# Designing a helical minibinder against a Flavobacterium PepSY-like protein

The target is a putative beta-lactamase-inhibitor-like protein from Flavobacterium that contains a PepSY-like domain. The sequence used here may be only one domain of it.

Target sequence: MKTNFNLFTCLIAGLTFSLSANAQKTVITKTALPLKAQTFLKTHFTGQEPTYILEDKETFSKDYKVQFANNIEVEFDAKGNWEEVDGNHAEIPISIIPKNIVSYVKSNFANTIITKIDKGTWGYEVNLSNGLELEFNSKGNFIRIDK

The site combines a hydrophobic N-terminal helix (F5, F8, L11, I12, L15, L19), a loop carrying T59 and F60, and strands rich in acidic residues (E58, D63, E75, E83, E84, E125, E133, E135). The binder has 65 residues in three helices.

Starting design: SKRKEAMKAILRSRLKEVIYLFEKGEFKEAYKVMKILGKDAKDFNPDSEFYKQLKLATKVLKEML

The predicted pose of the binder on its target:
């Protein structure tokens, strides 16, 4: 139908345009974070105040990045689920890391610290101070060394 | 993260494929790719404006078949 052809073309043009749009980054206050993210910060970063918080809107996603004075960064998805804690070479708070992952690293990589953790539905990726990247499944069981 | 950037690249590639097939008049094949794109976009971020608009475009394309 001619009307449907024109409508589809307009919708696709809009989608194509949004692929070319720049990411929108804005500084926000802590209370503008999703409540789940606020709870996470209260639990694991007790008594620490962010130096700044960014809301990063993109075509496919919205994310939040929280920066602390000690250079630790935390990323959250649009619902406030944490996705990354990056210590920038410093040890991240152990309370964030699944206990079996902590135990595995201590048992198999003595004299290292965990400097970064990424989380998704696929599981966990952990960066060690010695440069290794370890992958674990969603249950926290070791899969492989990625580097 | 690397995983997020890889998924975004896949979504962009699928959209370009839909556009290519649609411009060739291959509406049935464009619809097949559109459904795959819709599933991947939903799994990546079901609340995005991209996914919401993609659902509407998919329904319109189905009506053209």
């Amino acid at each position: 139908m001619k009307t449907n052809f024109n409508l589809f073309t307009c919708l696709i043009a809009g989608l194509t345009f949004s692929l070319s749009a720049n990411a929108q980054k804005t500084v926000i206050t802590k209370t503008a974070l999703p409540l789940k993210a606020q709870t996470f910060l209260k639990t694991h970063f007790t008594g620490q105040e962010p130096t700044y918080i960014l809301e990063d809107k993109e075509t496919f996603s919205k994310d939040y990045k929280v920066q602390f004075a000690n250079n630790i960064e935390v990323e959250f998805d649009a619902k406030g689920n944490w996705e990354e804690v990056d210590g920038n070479h410093a040890e991240i708070p152990i309370s964030i890391i699944p206990k079996n992952i902590v135990s595995y690293v201590k048992s198999n990589f003595a004299n290292t610290i965990i400097t970064k953790i990424d989380k998704g539905t696929w599981g966990y990726e952990v960066n060690l101070s010695n440069g290794l990247e370890l992958e674990f499944n969603s249950k926290g069981n070791f899969i492989r060394i990625d580097k | 993260s690397k995983r997020k950037e890889a998924m975004k690249a896949i979504l962009r590639s699928r959209l370009k494929e839909v556009i290519y097939l649609f411009e060739k008049g291959e509406f049935k094949e464009a619809y097949k790719v559109m459904k795959i794109l819709g599933k991947d976009a939903k799994d990546f971020n079901p609340d995005s404006e991209f996914y919401k608009q993609l659902k509407l475009a998919t329904k319109v394309l189905k009506e053209m078949l």

All structures and outcomes here are computed estimates that would need confirming by experiment. Each round applies swaps to the reference, the best design so far, beginning with the starting design. Swaps always refer to the binder, and target residues are marked as such.

## Round 1: K4R and E5R

With K4R and E5R in helix 1, the design scores above the start and becomes the reference. K4 forms salt bridges with target D63 and E83, whereas R4 bridges to D63 and packs against it. E5 sits near target E58, a like charge, and R5 has no steady partner. Binder R3 also loses its bridge to target E135. Relief of charge repulsion may explain the gain, though neither swap is tested alone.

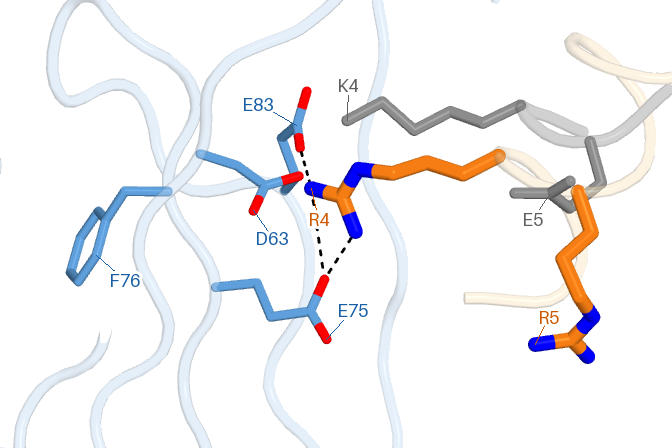
K4R and E5R near target D63, E75, F76 and E83, with old side chains in gray, new ones in orange and target residues in blue. The close-ups each come from a single predicted structure, whose polar contacts are dashed; the text counts only contacts that most of the models share.

## Round 2: A30L, F50A and M64Q

Together, A30L, F50A and M64Q score far above the reference, and all are carried forward. In helix 2, L30 reaches target F8, where alanine makes no steady contact. In helix 3, A50 keeps target T59 and F60 but gives up the phenylalanine's packing on target L15 and L19. Q64 only grazes target N4, while methionine packs on target N4 and F5.

The binder also shifts. Its S1 backbone bonds to target E84, R3 regains target E135 and R4 packs on target E83, while K2, K8 and R12 lose contacts. Less bulk at position 50 and more at 30 may let it settle better, but the credit belongs to the set.

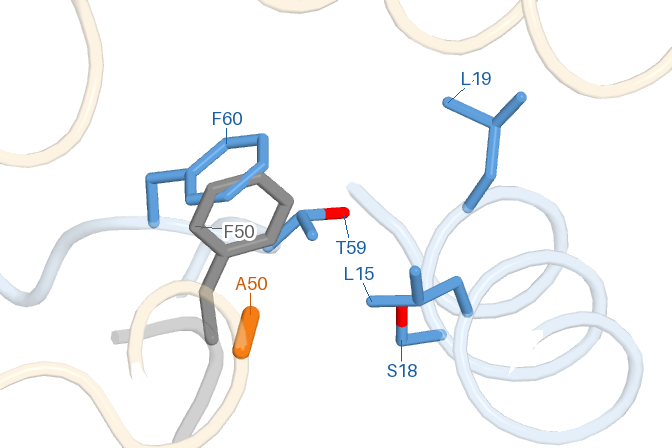
F50A beside target L15, S18, L19, T59 and F60.

## Round 3: K8R and D47W

The pairing of K8R and D47W scores far below the reference and is dropped. K8, in helix 1, packs on target E58 and bridges to target D63. R8 keeps these, adds bridges to target D56 and E58, and hydrogen-bonds to target S61. In the loop after helix 2, W47 trades aspartate's salt bridge with target K79 for packing. Losing that charge pair or exposing a large ring may outweigh what arginine adds.

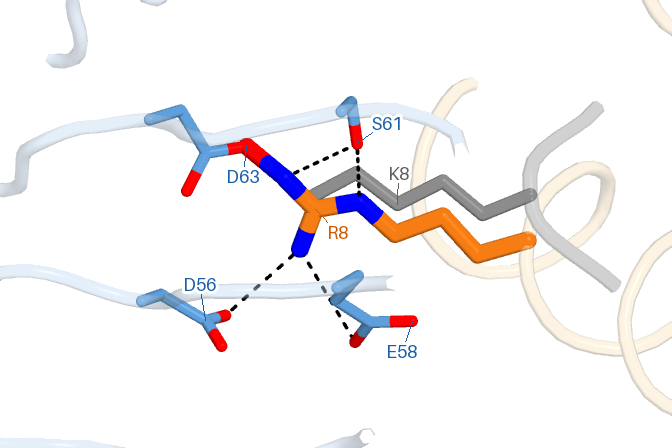
K8R among target D56, E58, S61 and D63.

## Round 4: S1N

S1N alone scores above the reference and takes its place. Serine bonds through its backbone to target E75 and E84. Asparagine keeps the E84 bond, hydrogen-bonds to the backbone of target E83 and K119, and packs on target D118. Binder K2 regains a bridge to target E125, while K8 stops packing on target E58. The amide seems well suited to anchoring the binder's tip against exposed backbone.

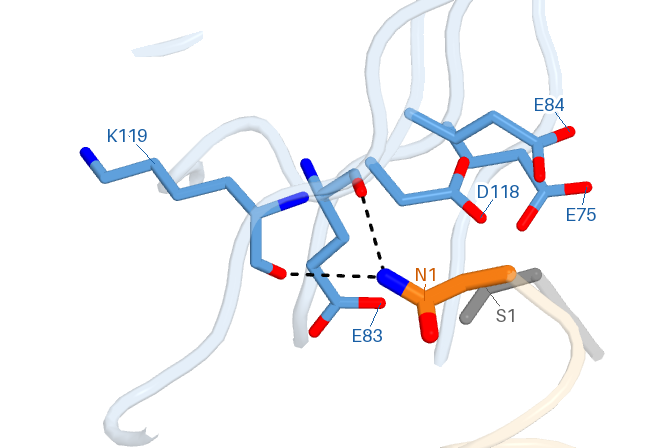
S1N with target E75, E83, E84, D118 and K119.

## Round 5: R5M, L15A and L37V

Combining R5M, L15A and L37V gives a design that scores far below the reference. R5 by now bridges to target E75, though it lies near target K116, and methionine finds no steady partner. Binder L15, in helix 1, packs on target L15, L19 and T59, of which alanine keeps only L19. V37, in helix 2, still meets target F60, but binder F44 and N45 lose their contacts with it. The lost charge pair and thinner packing could both contribute.

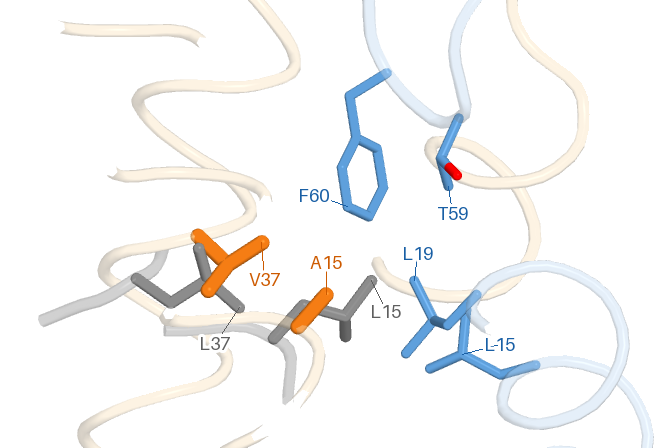
L15A and L37V facing target L15, L19, T59 and F60.

## Round 6: I19L, L37F and Q53I

The variant with I19L, L37F and Q53I scores below the reference, which stays. I19 packs on target T16, whereas leucine only brushes target I12 and T16. F37 meets target F60 as leucine does, and I53 in helix 3 adds target L15 to glutamine's contact with target L11. Small gains at binder N1, V60 and Q64 come with losses at binder L15 and K16. The contacts single out no cause.

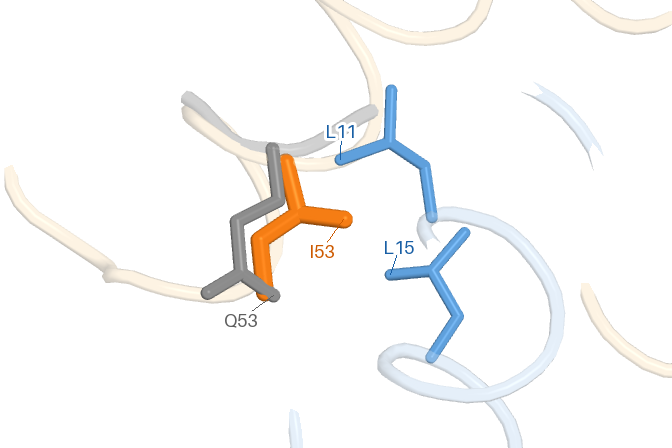
Q53I next to target L11 and L15.

## Round 7: L11P, F22E and E63D

With L11P, F22E and E63D, the design scores far below the reference, and no reliable complex is predicted. In the reference, binder L11 packs on target F60, F22 lies against target F8, T9 and I12, and E63 hardly reaches target N4. Proline probably disrupts helix 1, and glutamate would put a charge against a hydrophobic surface. Either could be enough.

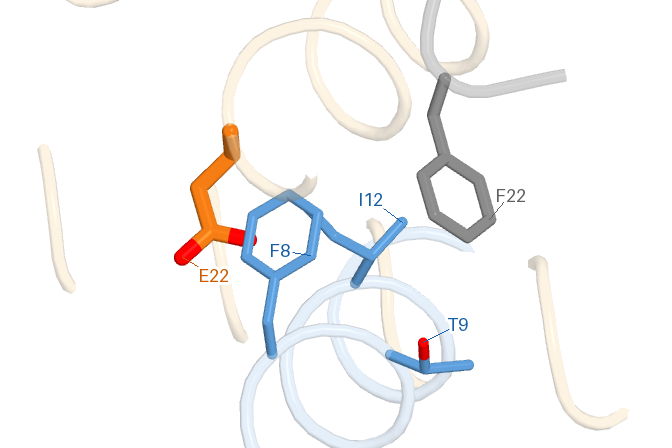
F22E laid onto the reference pose, near target F8, T9 and I12.

## Round 8: L37F

On its own, L37F scores far below the reference. Both side chains pack on target F60, but binder L15 loses target T59, and binder V60 moves from target N4 to L7. These modest changes do not explain so large a drop, though the ring may fit poorly beside target F60. The milder loss in round 6 suggests that the other swaps there partly compensate.

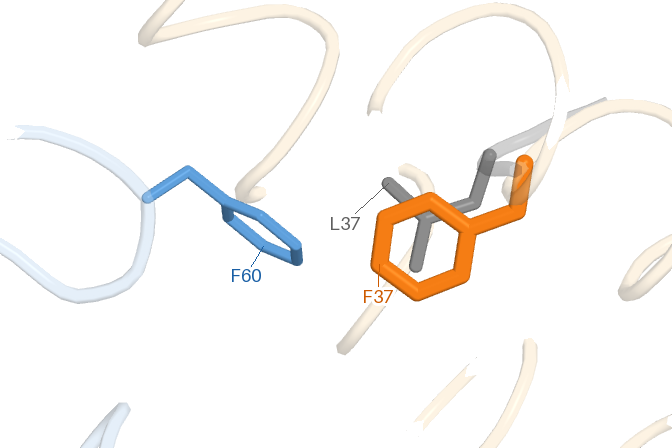
L37F against target F60.

## Round 9: N1R and M34S

N1R with M34S also scores far below the reference. Arginine replaces asparagine's network with a backbone bond to target D118, and binder K2 loses target E125. In helix 2, M34 packs on target F8 and I12, while serine makes no steady contact. Binder Q64 picks up target M1, but the pair appears to weaken both the polar anchor and the hydrophobic patch.

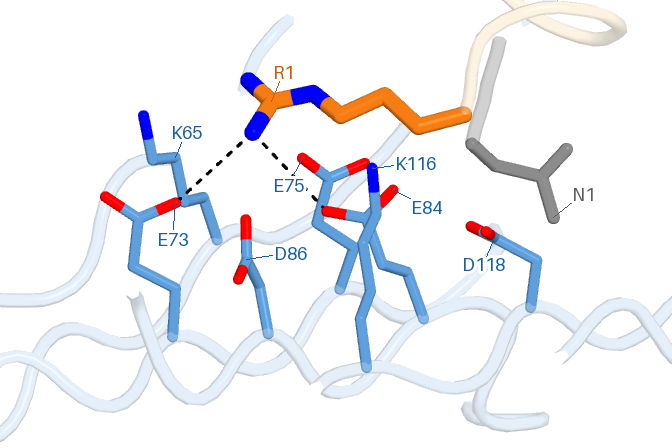
N1R amid target K65, E73, E75, E84, D86, K116 and D118.

## Round 10: Q53N

Q53N scores about level with the reference, which is kept. The shorter amide still packs on target L11, and the only loss is binder F22's contact with target T9. This helix 3 position seems to tolerate a small change in length.

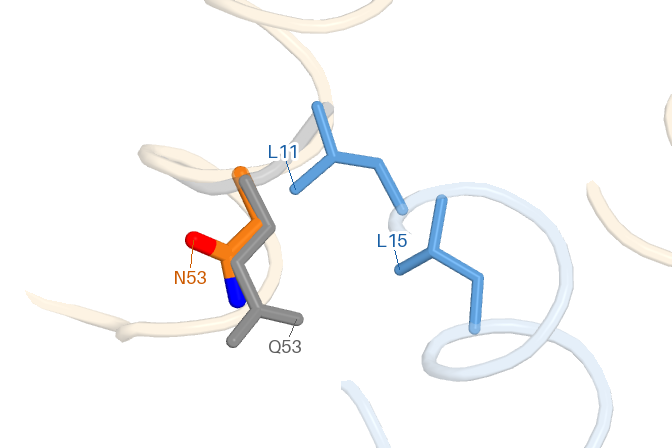
Q53N beside target L11 and L15.

## Round 11: L11G and L15F

Swapping in L11G and L15F yields a design that scores far below the reference and has no dependable pose. The original leucines cover target F60 and target L15, L19 and T59, respectively. Glycine removes a packing side chain and tends to destabilize helices, while phenylalanine adds bulk one turn away. Their effects are not separated here.

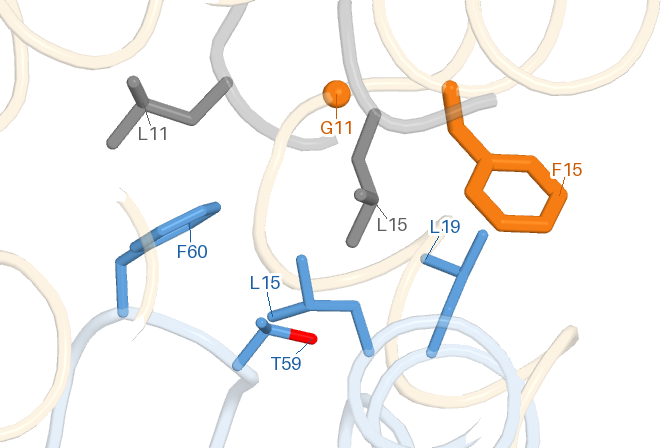
L15F and L11G superimposed on the reference pose, with target L15, L19, T59 and F60.

## Round 12: N1S, R3K and R5E

The set N1S, R3K and R5E scores far below the reference. Serine returns to backbone bonds with target E75 and E84, and binder K2 loses target E125. K3 still packs on target W122 and avoids arginine's closeness to target R144, but lacks the bridge to target E135. E5 gives up the bridge to target E75 and sits near target D56. This fits the earlier signs that the acidic strands favor asparagine at the tip and no negative charge at position 5.

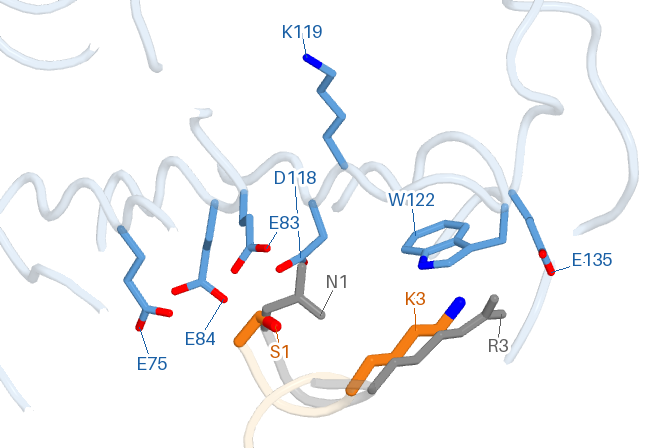
N1S and R3K near target E75, E83, E84, D118, K119, W122 and E135.

## Round 13: L37E and L56F

Carrying L37E and L56F, the binder scores far below the reference, and its placement becomes uncertain. In the reference, L37 packs on target F60, and L56 in helix 3 packs on target L11. Burying a carboxylate beside an aromatic ring is likely to be costly, although the larger side chain at 56 may also interfere.

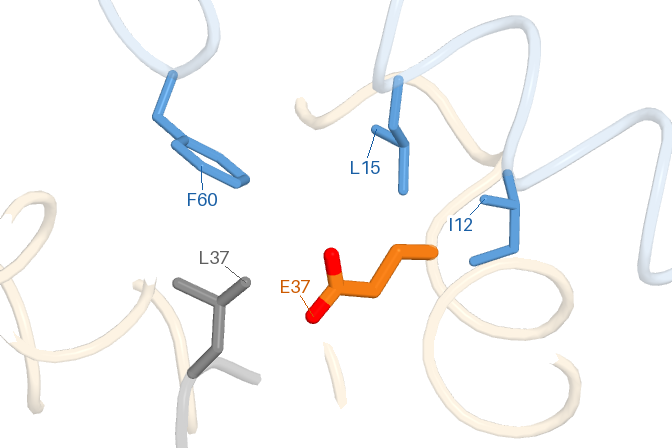
L37E modelled on the reference pose, by target I12, L15 and F60.

## Round 14: F22Y and N45L

F22Y plus N45L scores far below the reference. Tyrosine keeps the packing on target F8 and I12 and now hydrogen-bonds to target T9. The loop residue N45 bonds to the backbone of target F60, whereas leucine can only pack on target F60 and S61. Binder F44 and S48 lose target F60, and D47 loses target K79, although R4 and K8 gain contacts. The losses cluster around position 45, suggesting that its hydrogen bond helps seat the loop.

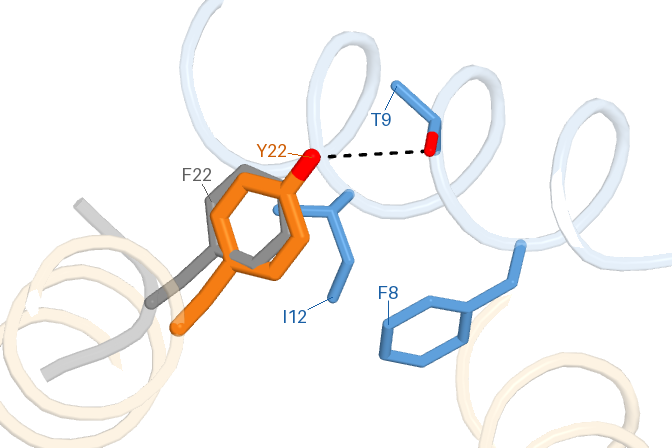
F22Y against target F8, T9 and I12.

## Round 15: N1V and L15F

When N1V and L15F are combined, the result scores far below the reference. Valine cannot hydrogen-bond through its side chain, and its backbone instead bonds to target E125 and E133, both of which binder K2 loses. F15 adds target T16 and F60 to leucine's contacts, while binder K16 loses target L19. Wider packing here and in helix 3 does not rescue the design, perhaps because the tip is displaced.

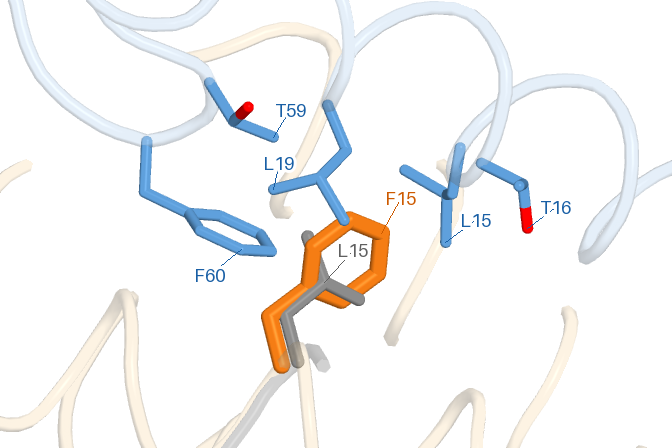
L15F among target L15, T16, L19, T59 and F60.

## Round 16: K16V

K16V scores much the same as the reference and is not adopted. Lysine, in helix 1, packs on target L19, which valine scarcely reaches, and binder L15 loses target T59. Neither contact appears essential.

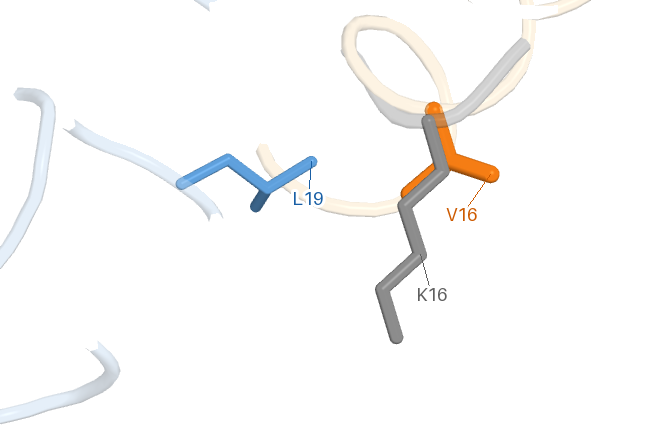
K16V next to target L19.

## Round 17: N1W, K8H and L15I

With N1W, K8H and L15I, the design scores far below the reference, and the prediction settles on no clear pose. Tryptophan is probably too bulky to reproduce asparagine's bonds, and mostly neutral histidine is a poor substitute in K8's bridge to target D63. Branched isoleucine may also fit differently against target L15, L19 and T59. The blame cannot be divided among them.

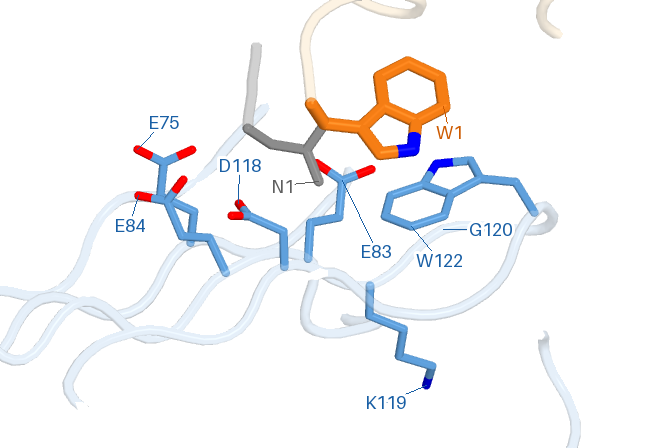
N1W overlaid on the reference pose, near target E75, E83, E84, D118, K119, G120 and W122.

## The resulting design

The best design is the reference set in round 4, carrying S1N, K4R, E5R, A30L, F50A and M64Q. It scores far above the start, and its interface is predicted with confidence.

Final sequence: NKRRRAMKAILRSRLKEVIYLFEKGEFKELYKVMKILGKDAKDFNPDSEAYKQLKLATKVLKEQL

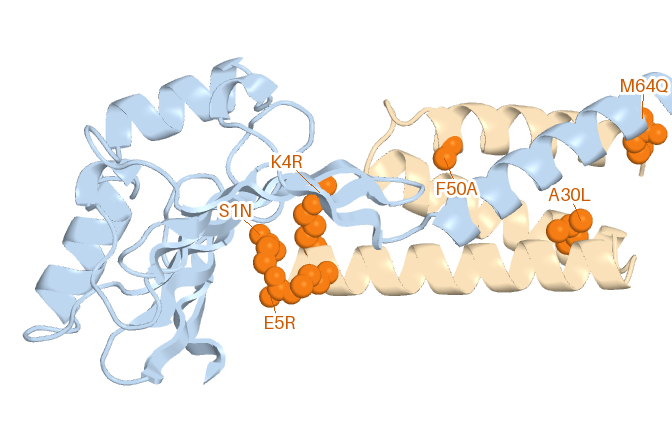
The whole final complex, with the target in pale blue, the binder in pale orange and side chains that differ from the start as orange spheres.

## What this target wants from a binder

At the acidic strands, the predictions favor asparagine at binder position 1, followed by positive side chains at 2 to 5 and 8. These pair with target D63, E75, E83, E125, E133 and E135.

Along the target helix, they favor hydrophobic packing from binder L15, F22, L30 and M34, supported by helix 3. Target F60 is best surrounded by leucines at 11 and 37, with F44 and a small A50 nearby. N45 supplies a hydrogen bond to the target backbone, and D47 pairs with target K79. Positions 16 and 53 tolerate the changes tried.

The clearest single swap to avoid is L37F. Evidence from combined swaps also argues against acidic residues at 5, 22 or 37, proline or glycine at 11, shrinking 15 or 34, and hydrophobic replacements at 1, 45 or 47. Extra contacts alone are a poor guide, since several variants add them and still score lower.